User: What is the target, and where does the binder sit?

Model: It is a transglycosylase SLT domain-containing protein from Halomonadaceae, possibly just one domain of it. The site combines helices with adjoining loops, mostly toward the C-terminal end.

User: Here is the target sequence: MPTSLTQTLEAVVEAPRSAEAIWAARQWVTRMEPRLARFIGDADLRRRLLERVYHEAALAGLPPALVMAVIQVESAFEAEAVSHAGARGLMQVMPFWVDELGRAQDDLLDPWLNLRYGCTILAHYLDAEHGDVTRALVRYNGSHGETWYPERVMRAWLGRWHIPGPDNLPRDTAQR

And here is the starting design, a 71-residue minibinder: DEEIDESIRLLKSVIELLKQGTSLTKANKKSLKKYFRSELKRARKRAKGDPAVEKELDRLEKEFEEVVAAQ

Folding the sequences together gives this model.
């Protein structure tokens, strides 16, 4: 797993985005910006964060609204949050992910790097659980048999961050 | 009440996602239905006899049942 995750972190390709992708991102940011105002007062910071979340979620194959829900539950959008157990930043990434990947210079309090790690880890668990979002969230948080974490994320996602649109969840791969 | 508004948005989101049913995994459909029923119960308790909210919740419940029955 660490080797595969390392390859994923290194393989991110910064290809030029199409005009359609740029437009879609701008529309999403515009619709989400007011919803983020209760967490972040600075309008410029809200826009930059949303643009980055959209980008990182897209690279990881995740719904951006789900990533927003995870951030809300993990840190309430406090980029410098550190838990008692040492989880860091927007997505509360544990430092061992840096150590396991051999990237000692990586600063998990850098909000953009934090998003890269968190989205990569969540996407890995989602793939391992064959698209089952609830089970992936249990693994992301590390809670065995407890349902409080996925319930809180799902409530934030479906009640605050989701907007109507094309399929935002993994499709049933058995029907390919 | 912001909590009620978020509950109503959640209920609407689940209905919208279930209408796209053929694109969802079986596990995610099951979870969405469970989250809808749980949130509806929470929303009814919080509404505490607010007629406008109760009417909206009744409408959403009917729509949910129609969507589930159509699958």
């Amino acid at each position: 797993m660490p080797t595969s995750l390392t390859q994923t972190l290194e393989a991110v390709v910064e290809a030029p985005r199409s005009a359609e992708a740029i437009w879609a991102a701008r529309q999403w940011v515009t619709r989400m910006e007011p919803r983020l105002a209760r967490f972040i007062g600075d309008a410029d910071l809200r826009r930059r964060l949303l643009e980055r979340v959209y980008h990182e979620a897209a690279l990881a194959g995740l719904p951006p609204a789900l990533v927003m829900a995870v951030i809300q539950v993990e840190s309430a959008f406090e980029a410098e949050a550190v838990s008692h157990a040492g989880a860091r930043g927007l997505m509360q990434v544990m430092p061992f992910w840096v150590d396991e990947l051999g990237r000692a210079q990586d600063d998990l309090l850098d909000p953009w790097l934090n998003l890269r790690y968190g989205c990569t880890i969540l996407a890995h668990y989602l793939d391992a659980e064959h698209g089952d979002v609830t089970r992936a969230l249990v693994r992301y948080n590390g809670s065995h048999g407890e349902t409080w974490y996925p319930e809180r994320v799902m409530r934030a996602w479906l009640g605050r961050w989701h907007i109507p649109g094309p399929d935002n969840l993994p499709r049933d791969t058995a029907q390919r | 009440d912001e909590e009620i508004d978020e509950s109503i948005r959640l209920l609407k989101s689940v209905i919208e996602l279930l209408k796209q049913g053929t694109s969802l995994t079986k596990a995610n459909k099951k979870s969405l239905k469970k989250y809808f029923r749980s949130e509806l119960k929470r929303a009814r308790k919080r509404a505490k006899g607010d007629p406008a909210v109760e009417k909206e919740l009744d409408r959403l419940e009917k729509e949910f049942e129609e969507v589930v029955a159509a699958q």

How do they meet?

Model: The binder's first helix runs past target Arg155, Leu158, Gly159, Arg160 and His162. Its second reaches from target Gly131 and Thr134 to Met154 and Arg155. Residues numbered above 100 always belong to the target. All structures and binding effects here are computed from modelled interfaces, not measured. Each mutant is compared with the baseline, the best design so far.

User: Should p.Leu10Trp/p.Ser23Asp/p.Thr25Arg be avoided?

Model: Yes, predicted binding drops sharply. Binder Leu10 rests against target Arg155 and Leu158, Ser23 meets Arg171, and Thr25 grazes the target's loops. The mutant has no reliable docked position. Tryptophan may be too bulky here, but the three swaps cannot be separated.

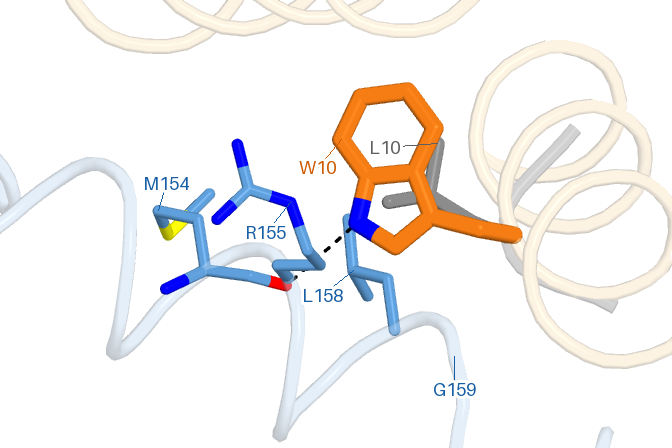
Binder p.Leu10Trp, with the old side chain gray, the new one orange, and target residues including Arg155 and Leu158 blue. Throughout, dashed lines are the polar contacts of just the one model drawn; the text goes by what most predictions agree on, which may be fewer bonds.

User: Does p.Leu17Asn/p.Leu32Phe make this binder stickier to the target?

Model: No, it is predicted to be far less sticky. Binder Asn17 keeps leucine's contact with His162 and adds a hydrogen bond, but Phe32 leaves Leu158 for Met154 and Trp157. The binder shifts, breaking its Glu6 salt bridge to Arg160. The larger ring may be displacing it.

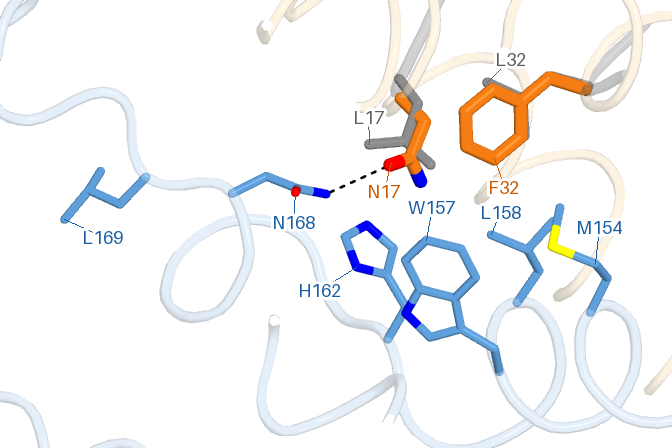
Binder p.Leu17Asn/p.Leu32Phe with target Met154, Trp157, Leu158 and His162.

User: How would you describe the impact of p.Arg9Asn/p.Ser31Ala on binding?

Model: Most likely positive, and this becomes the baseline. Binder Asn9 still lies against Gly159 but lacks arginine's hydrogen bond to its backbone. Ala31 gives up serine's bond to Thr134, while Glu6 gains packing against Arg160. These contacts hardly explain the gain, though removing a positive charge near an arginine-rich surface could help.

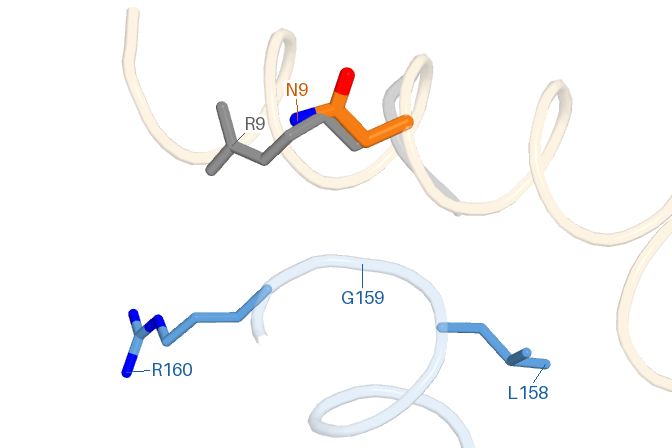
Binder p.Arg9Asn with target Leu158, Gly159 and Arg160.

User: Is binding worse or better with p.Glu2Ala/p.Gln20Tyr?

Model: Worse, according to the prediction. Binder Glu2 forms a salt bridge with target Arg38, which alanine cannot replace. Position 20 merely trades a glancing contact with Gly165 for one with Arg171. The lost charge pair may contribute, but so may the tyrosine.

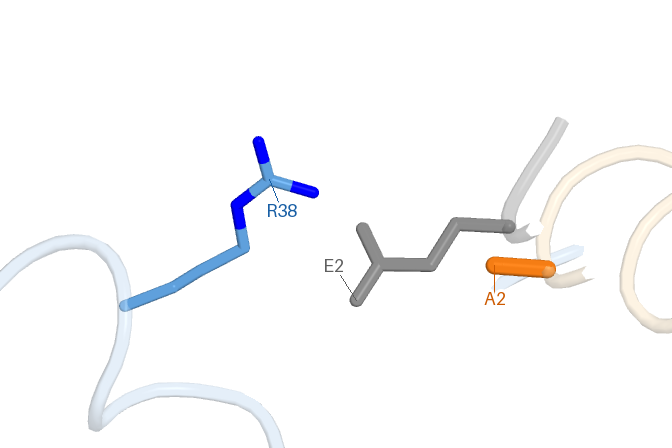
Binder p.Glu2Ala with target Arg38.

User: Is p.Glu2Ile/p.Glu16Thr/p.Tyr35Phe predicted to be the better binder?

Model: No, it is predicted to be much worse. Binder Ile2 loses the bridge to target Arg38, and Thr16 loses glutamate's hydrogen bond to His162 and contact with Pro164. Phe35, lacking a hydroxyl, cannot bond to Thr134 and lies against Met154, Arg155 and Leu158. Binder Glu6 also releases Arg160, so the losses are widespread.

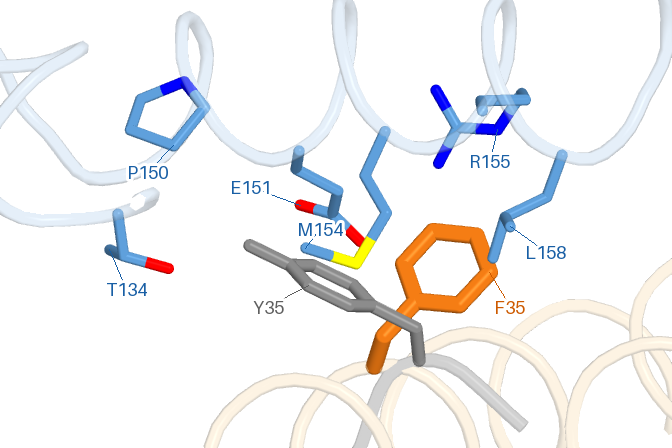
Binder p.Tyr35Phe with target Thr134, Met154, Arg155 and Leu158.

User: Would p.Asn9Tyr/p.Ser13Ala/p.Asn28Val make the binder better?

Model: Probably not; it looks far worse, with no dependable pose. In the baseline, binder Asn9 touches Gly159, Ser13 hydrogen-bonds to the Leu158 backbone, and Asn28 to the backbone of Gly131 and Val133. Alanine and valine side chains cannot make such bonds, which plausibly leaves both helices poorly anchored.

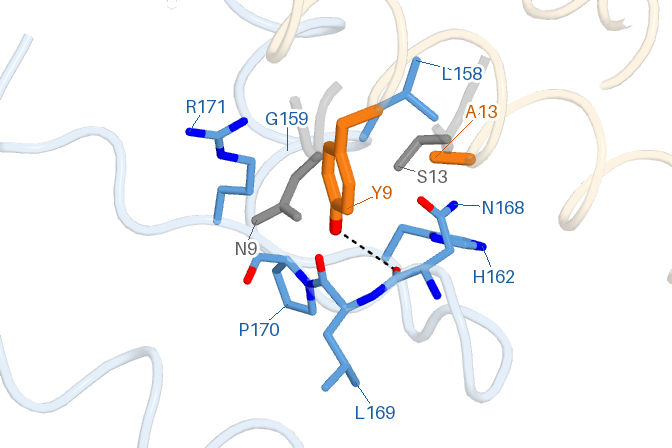
Binder p.Asn9Tyr/p.Ser13Ala with target Leu158, Gly159 and His162.

User: Should p.Glu6Asp/p.Leu24Val/p.Leu32Ile be avoided?

Model: Yes, predicted binding falls steeply, and no convincing complex emerges. Binder Glu6 pairs with Arg160, Leu24 covers Leu169, and Leu32 covers Leu158. Each swap preserves chemical character but shortens or rebranches the side chain, so reach and shape may matter.

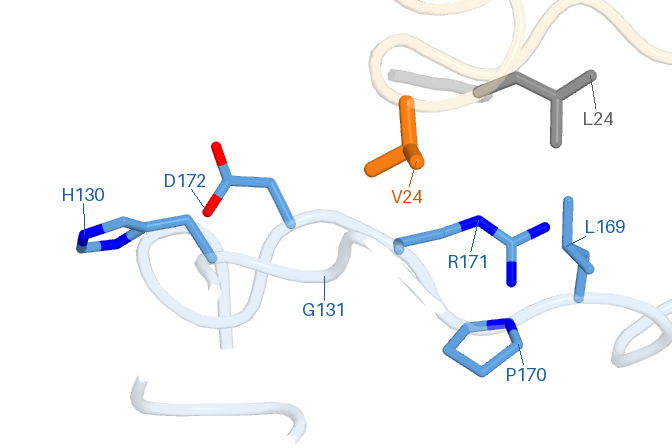
Binder p.Leu24Val laid onto the baseline pose, with target Leu169, Pro170 and Arg171.

User: Does p.Glu6Val/p.Glu16Ala/p.Gln20Asn make it stickier?

Model: No, less sticky in the prediction. Binder Val6 trades the Arg160 salt bridge for packing against Arg155, which also gains a bridge from Glu3 and a hydrogen bond from Ser7. Asn20 only brushes Asp172. Ala16 abandons His162 and Pro164, a loss shared with the earlier threonine and a possible cause.

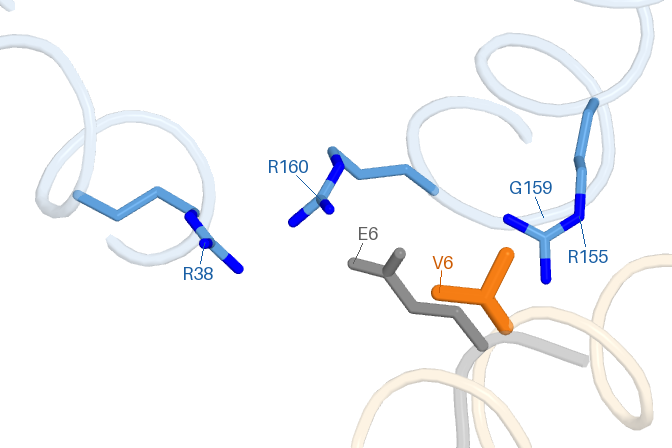
Binder p.Glu6Val with target Arg155, Gly159 and Arg160.

User: What is the impact of p.Leu10Gln/p.Ala31Asn?

Model: Strongly negative, most likely. Binder Gln10 retains leucine's contacts with Arg155 and Leu158 and adds Gly159, while Asn31 bonds to Thr134, which alanine only skims. The added contacts do not explain the drop. One possibility is the cost of burying a polar amide against hydrophobic Leu158.

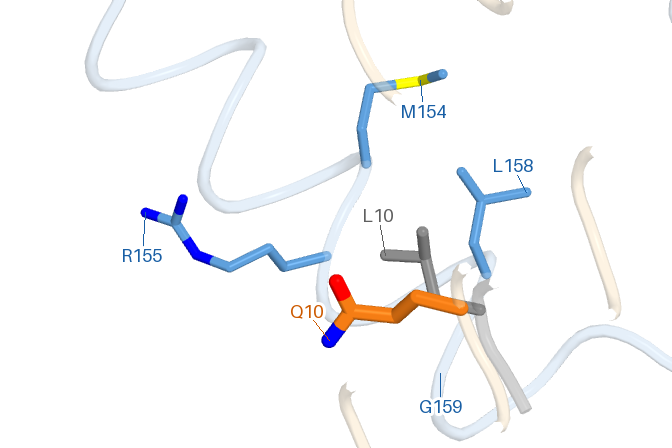
Binder p.Leu10Gln with target Arg155, Leu158 and Gly159.

User: Is binding worse or better with p.Glu6Ile/p.Leu10Val/p.Glu16Asp?

Model: Better, as modelled, and these swaps join the baseline. Binder Ile6 leaves Gly159 and Arg160 to lie against Arg155. Val10 keeps leucine's partners, and Asp16 preserves the His162 hydrogen bond and Pro164 contact. Binder Glu3 and Ser7 engage Arg155, and Asn9 bonds to the Gly159 backbone. The Val6 mutant engages Arg155 similarly but loses the position 16 contacts, so having both may be what helps.

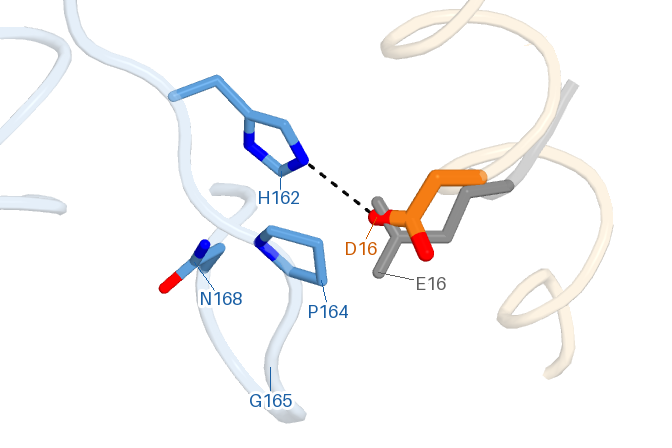
Binder p.Glu16Asp with target His162, Pro164 and Gly165.

User: Is p.Ser13Asn/p.Glu39Lys predicted to be the better binder?

Model: No, it is predicted to be far worse, without a trustworthy pose. Binder Ser13 fits against Leu158 and His162, where asparagine may be too large. Glu39 forms a salt bridge with Arg155, which lysine would tend to repel. Either swap could be responsible.

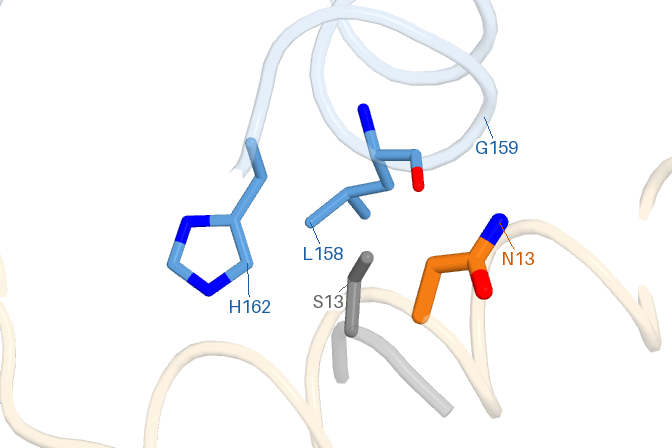
Binder p.Ser13Asn with target Leu158, Gly159 and His162.

User: Would p.Asn28Leu/p.Ala31Glu/p.Glu39Lys improve the binder?

Model: Probably not; it looks much worse. Binder Leu28 touches Val133 but forfeits asparagine's backbone hydrogen bonds. Glu31 bonds to Val133 and Thr134, yet brings negative charge near Asp132. Lys39 switches from Arg155 to Glu151, and Ser7 also lets go of Arg155. The new polar contacts apparently fail to compensate.

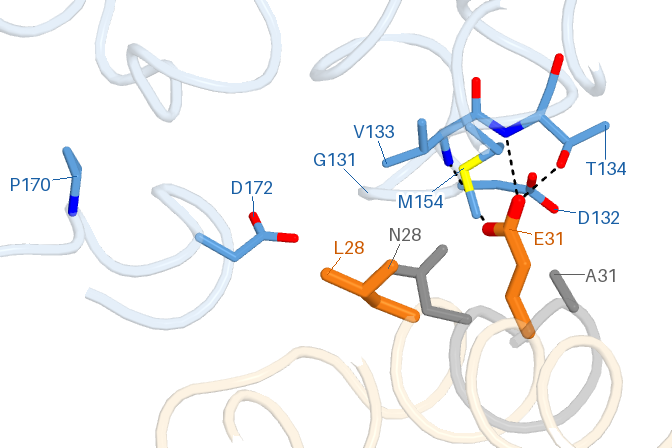
Binder p.Asn28Leu/p.Ala31Glu with target Gly131, Asp132, Val133 and Thr134.

User: Should p.Ile6Phe/p.Thr22Asp/p.Tyr35Met be avoided?

Model: Not necessarily; it is predicted to be neutral, so the baseline stays. Binder Phe6 spreads from Arg155 onto Gly159 and Arg160. Met35 loses tyrosine's Thr134 bond but lies along Met154, Arg155 and Leu158. Position 22 makes no lasting contact either way. The extra packing may offset the lost polar links, which include binder Glu2 to Arg160 and Ser7 to Arg155.

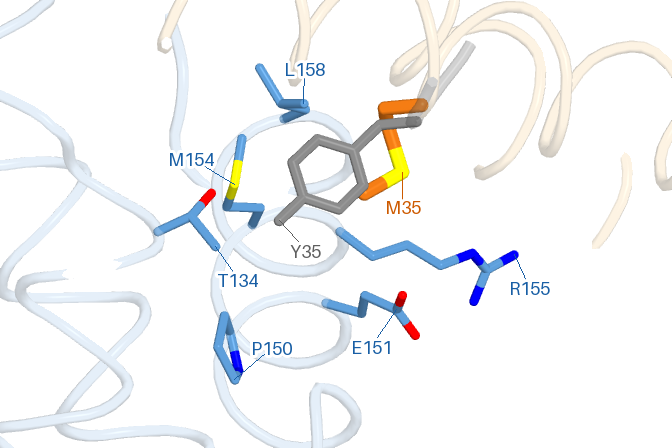
Binder p.Tyr35Met with target Thr134, Met154, Arg155 and Leu158.

User: Does p.Asn9Lys/p.Asp16Ile/p.Glu39Leu make it stickier?

Model: No, the prediction is far less sticky, with no settled placement. The swaps remove the binder side chains that bond to Gly159, His162 and Arg155, respectively. Dropping two acids and adding lysine also makes the binder more positive, which probably suits the target's arginines poorly.

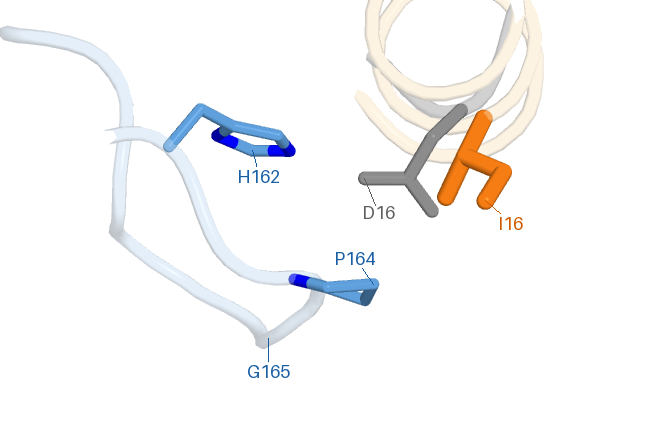
Binder p.Asp16Ile laid onto the baseline pose, with target His162, Pro164 and Gly165.

User: How would you describe the impact of just p.Ile6Phe/p.Tyr35Met?

Model: Negligible, most likely. Binder Phe6 and Met35 again broaden the packing around Arg155, and leaving position 22 alone makes no evident difference. Binder Glu2 loses its bridges to both target Arg38 and Arg160, suggesting they are dispensable in this setting.

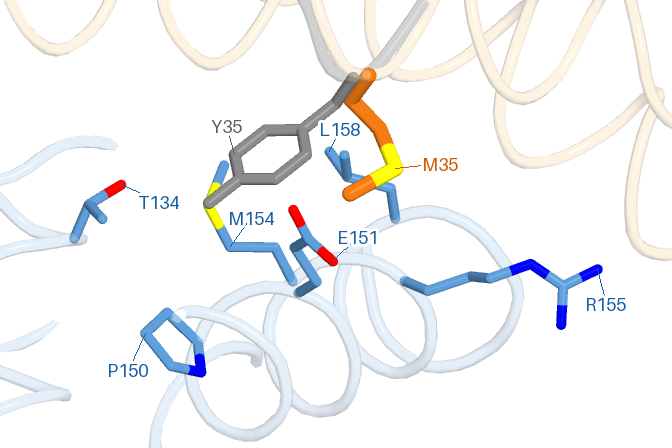
Binder p.Tyr35Met with target Glu151, Met154, Arg155 and Leu158.

User: Is binding worse or better with p.Tyr35Ser/p.Arg42Gln?

Model: Neither; it is predicted to be about the same. Binder Ser35 gives up tyrosine's Thr134 bond and only grazes Met154 and Leu158. Gln42 leaves the interface, removing a positive charge beside Arg155. Relieved repulsion might balance lost packing, or neither position may contribute much.

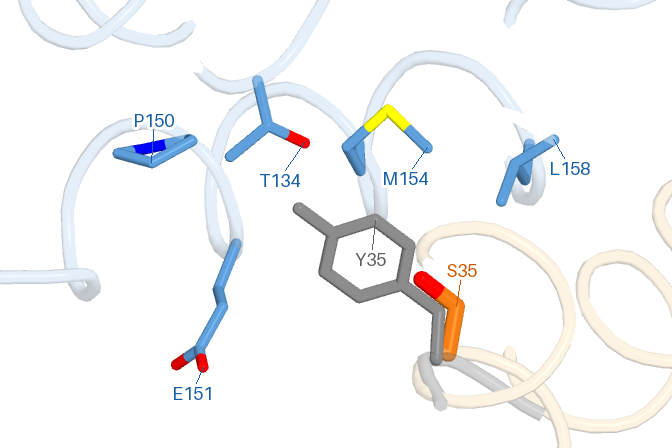
Binder p.Tyr35Ser with target Thr134, Met154 and Leu158.

User: Is p.Asn28Leu/p.Glu39Asp/p.Arg42Ile predicted to be the better binder?

Model: No, it is predicted to be much weaker. Binder Asp39 keeps the Arg155 salt bridge, and Ile42 loses contact, as glutamine does. Leu28 exchanges the Gly131 and Val133 backbone bonds for packing against Val133 and Trp157, while Leu24 leaves Leu169. Every mutant lacking Asn28 fares badly, making its loss the leading suspect.

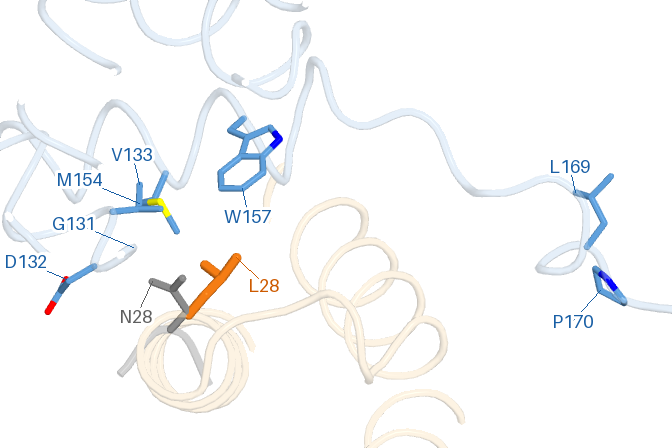
Binder p.Asn28Leu with target Gly131, Val133 and Trp157.

User: Would p.Ile6Phe/p.Leu24Ser/p.Glu65Asn make the binder better?

Model: Probably not; it looks unchanged. Binder Phe6 again adds Gly159 and Arg160 to its Arg155 contact. Ser24 retains leucine's contact with Leu169 and bonds to the Pro170 backbone, while position 65, on the third helix, stays off the interface. These gains may balance the links lost from binder Glu2, Ser7 and Tyr35.

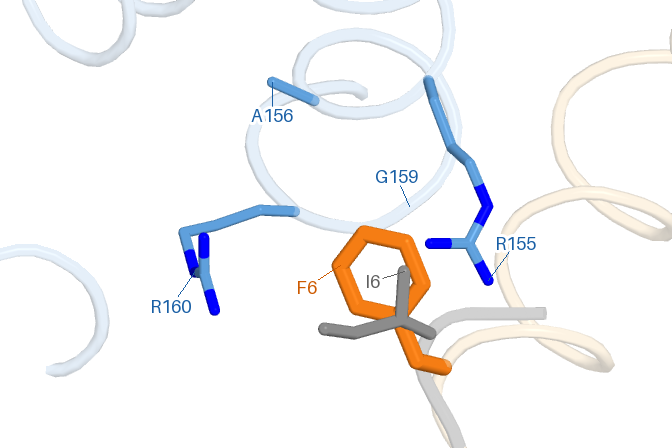
Binder p.Ile6Phe with target Arg155, Gly159 and Arg160.

User: Which design is best overall?

Model: The one carrying p.Glu6Ile/p.Arg9Asn/p.Leu10Val/p.Glu16Asp/p.Ser31Ala. It has a confidently modelled interface and is predicted to bind better than the start.

Its sequence is: DEEIDISINVLKSVIDLLKQGTSLTKANKKALKKYFRSELKRARKRAKGDPAVEKELDRLEKEFEEVVAAQ

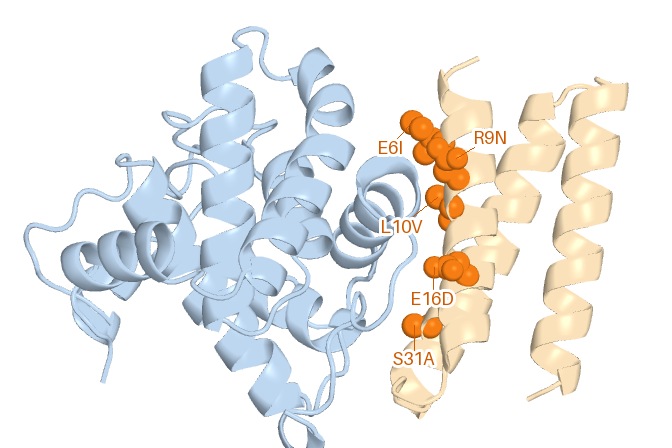
The final complex, with the target pale blue, the binder pale orange, and side chains that differ from the start as orange spheres.

User: What does this target want from a binder?

Model: Every mutant combines swaps, so single-position preferences are inferences. The predictions favor a hydrophobic core around target Leu158, with valine or leucine at binder position 10 and leucine at 32. Around it, they favor precisely placed polar groups: binder Ser13 and Asn28 bonding to the target backbone, and aspartate or glutamate at 16 reaching His162. Target Arg155 is best met by binder Glu39, supported by Glu3 and Ser7, with a hydrophobic residue at 6 alongside. Binder Asn9 and Ala31 are favored as a pair, while positions 22, 35, 42 and 65 appear more forgiving.

The predictions argue against bulky aromatics at binder positions 10 and 32, glutamine at 10, and added positive charge at 9 or 39. They also discourage replacing the hydrogen-bonding side chains at 13, 16 and 28 with nonpolar ones, even where new packing appears in return.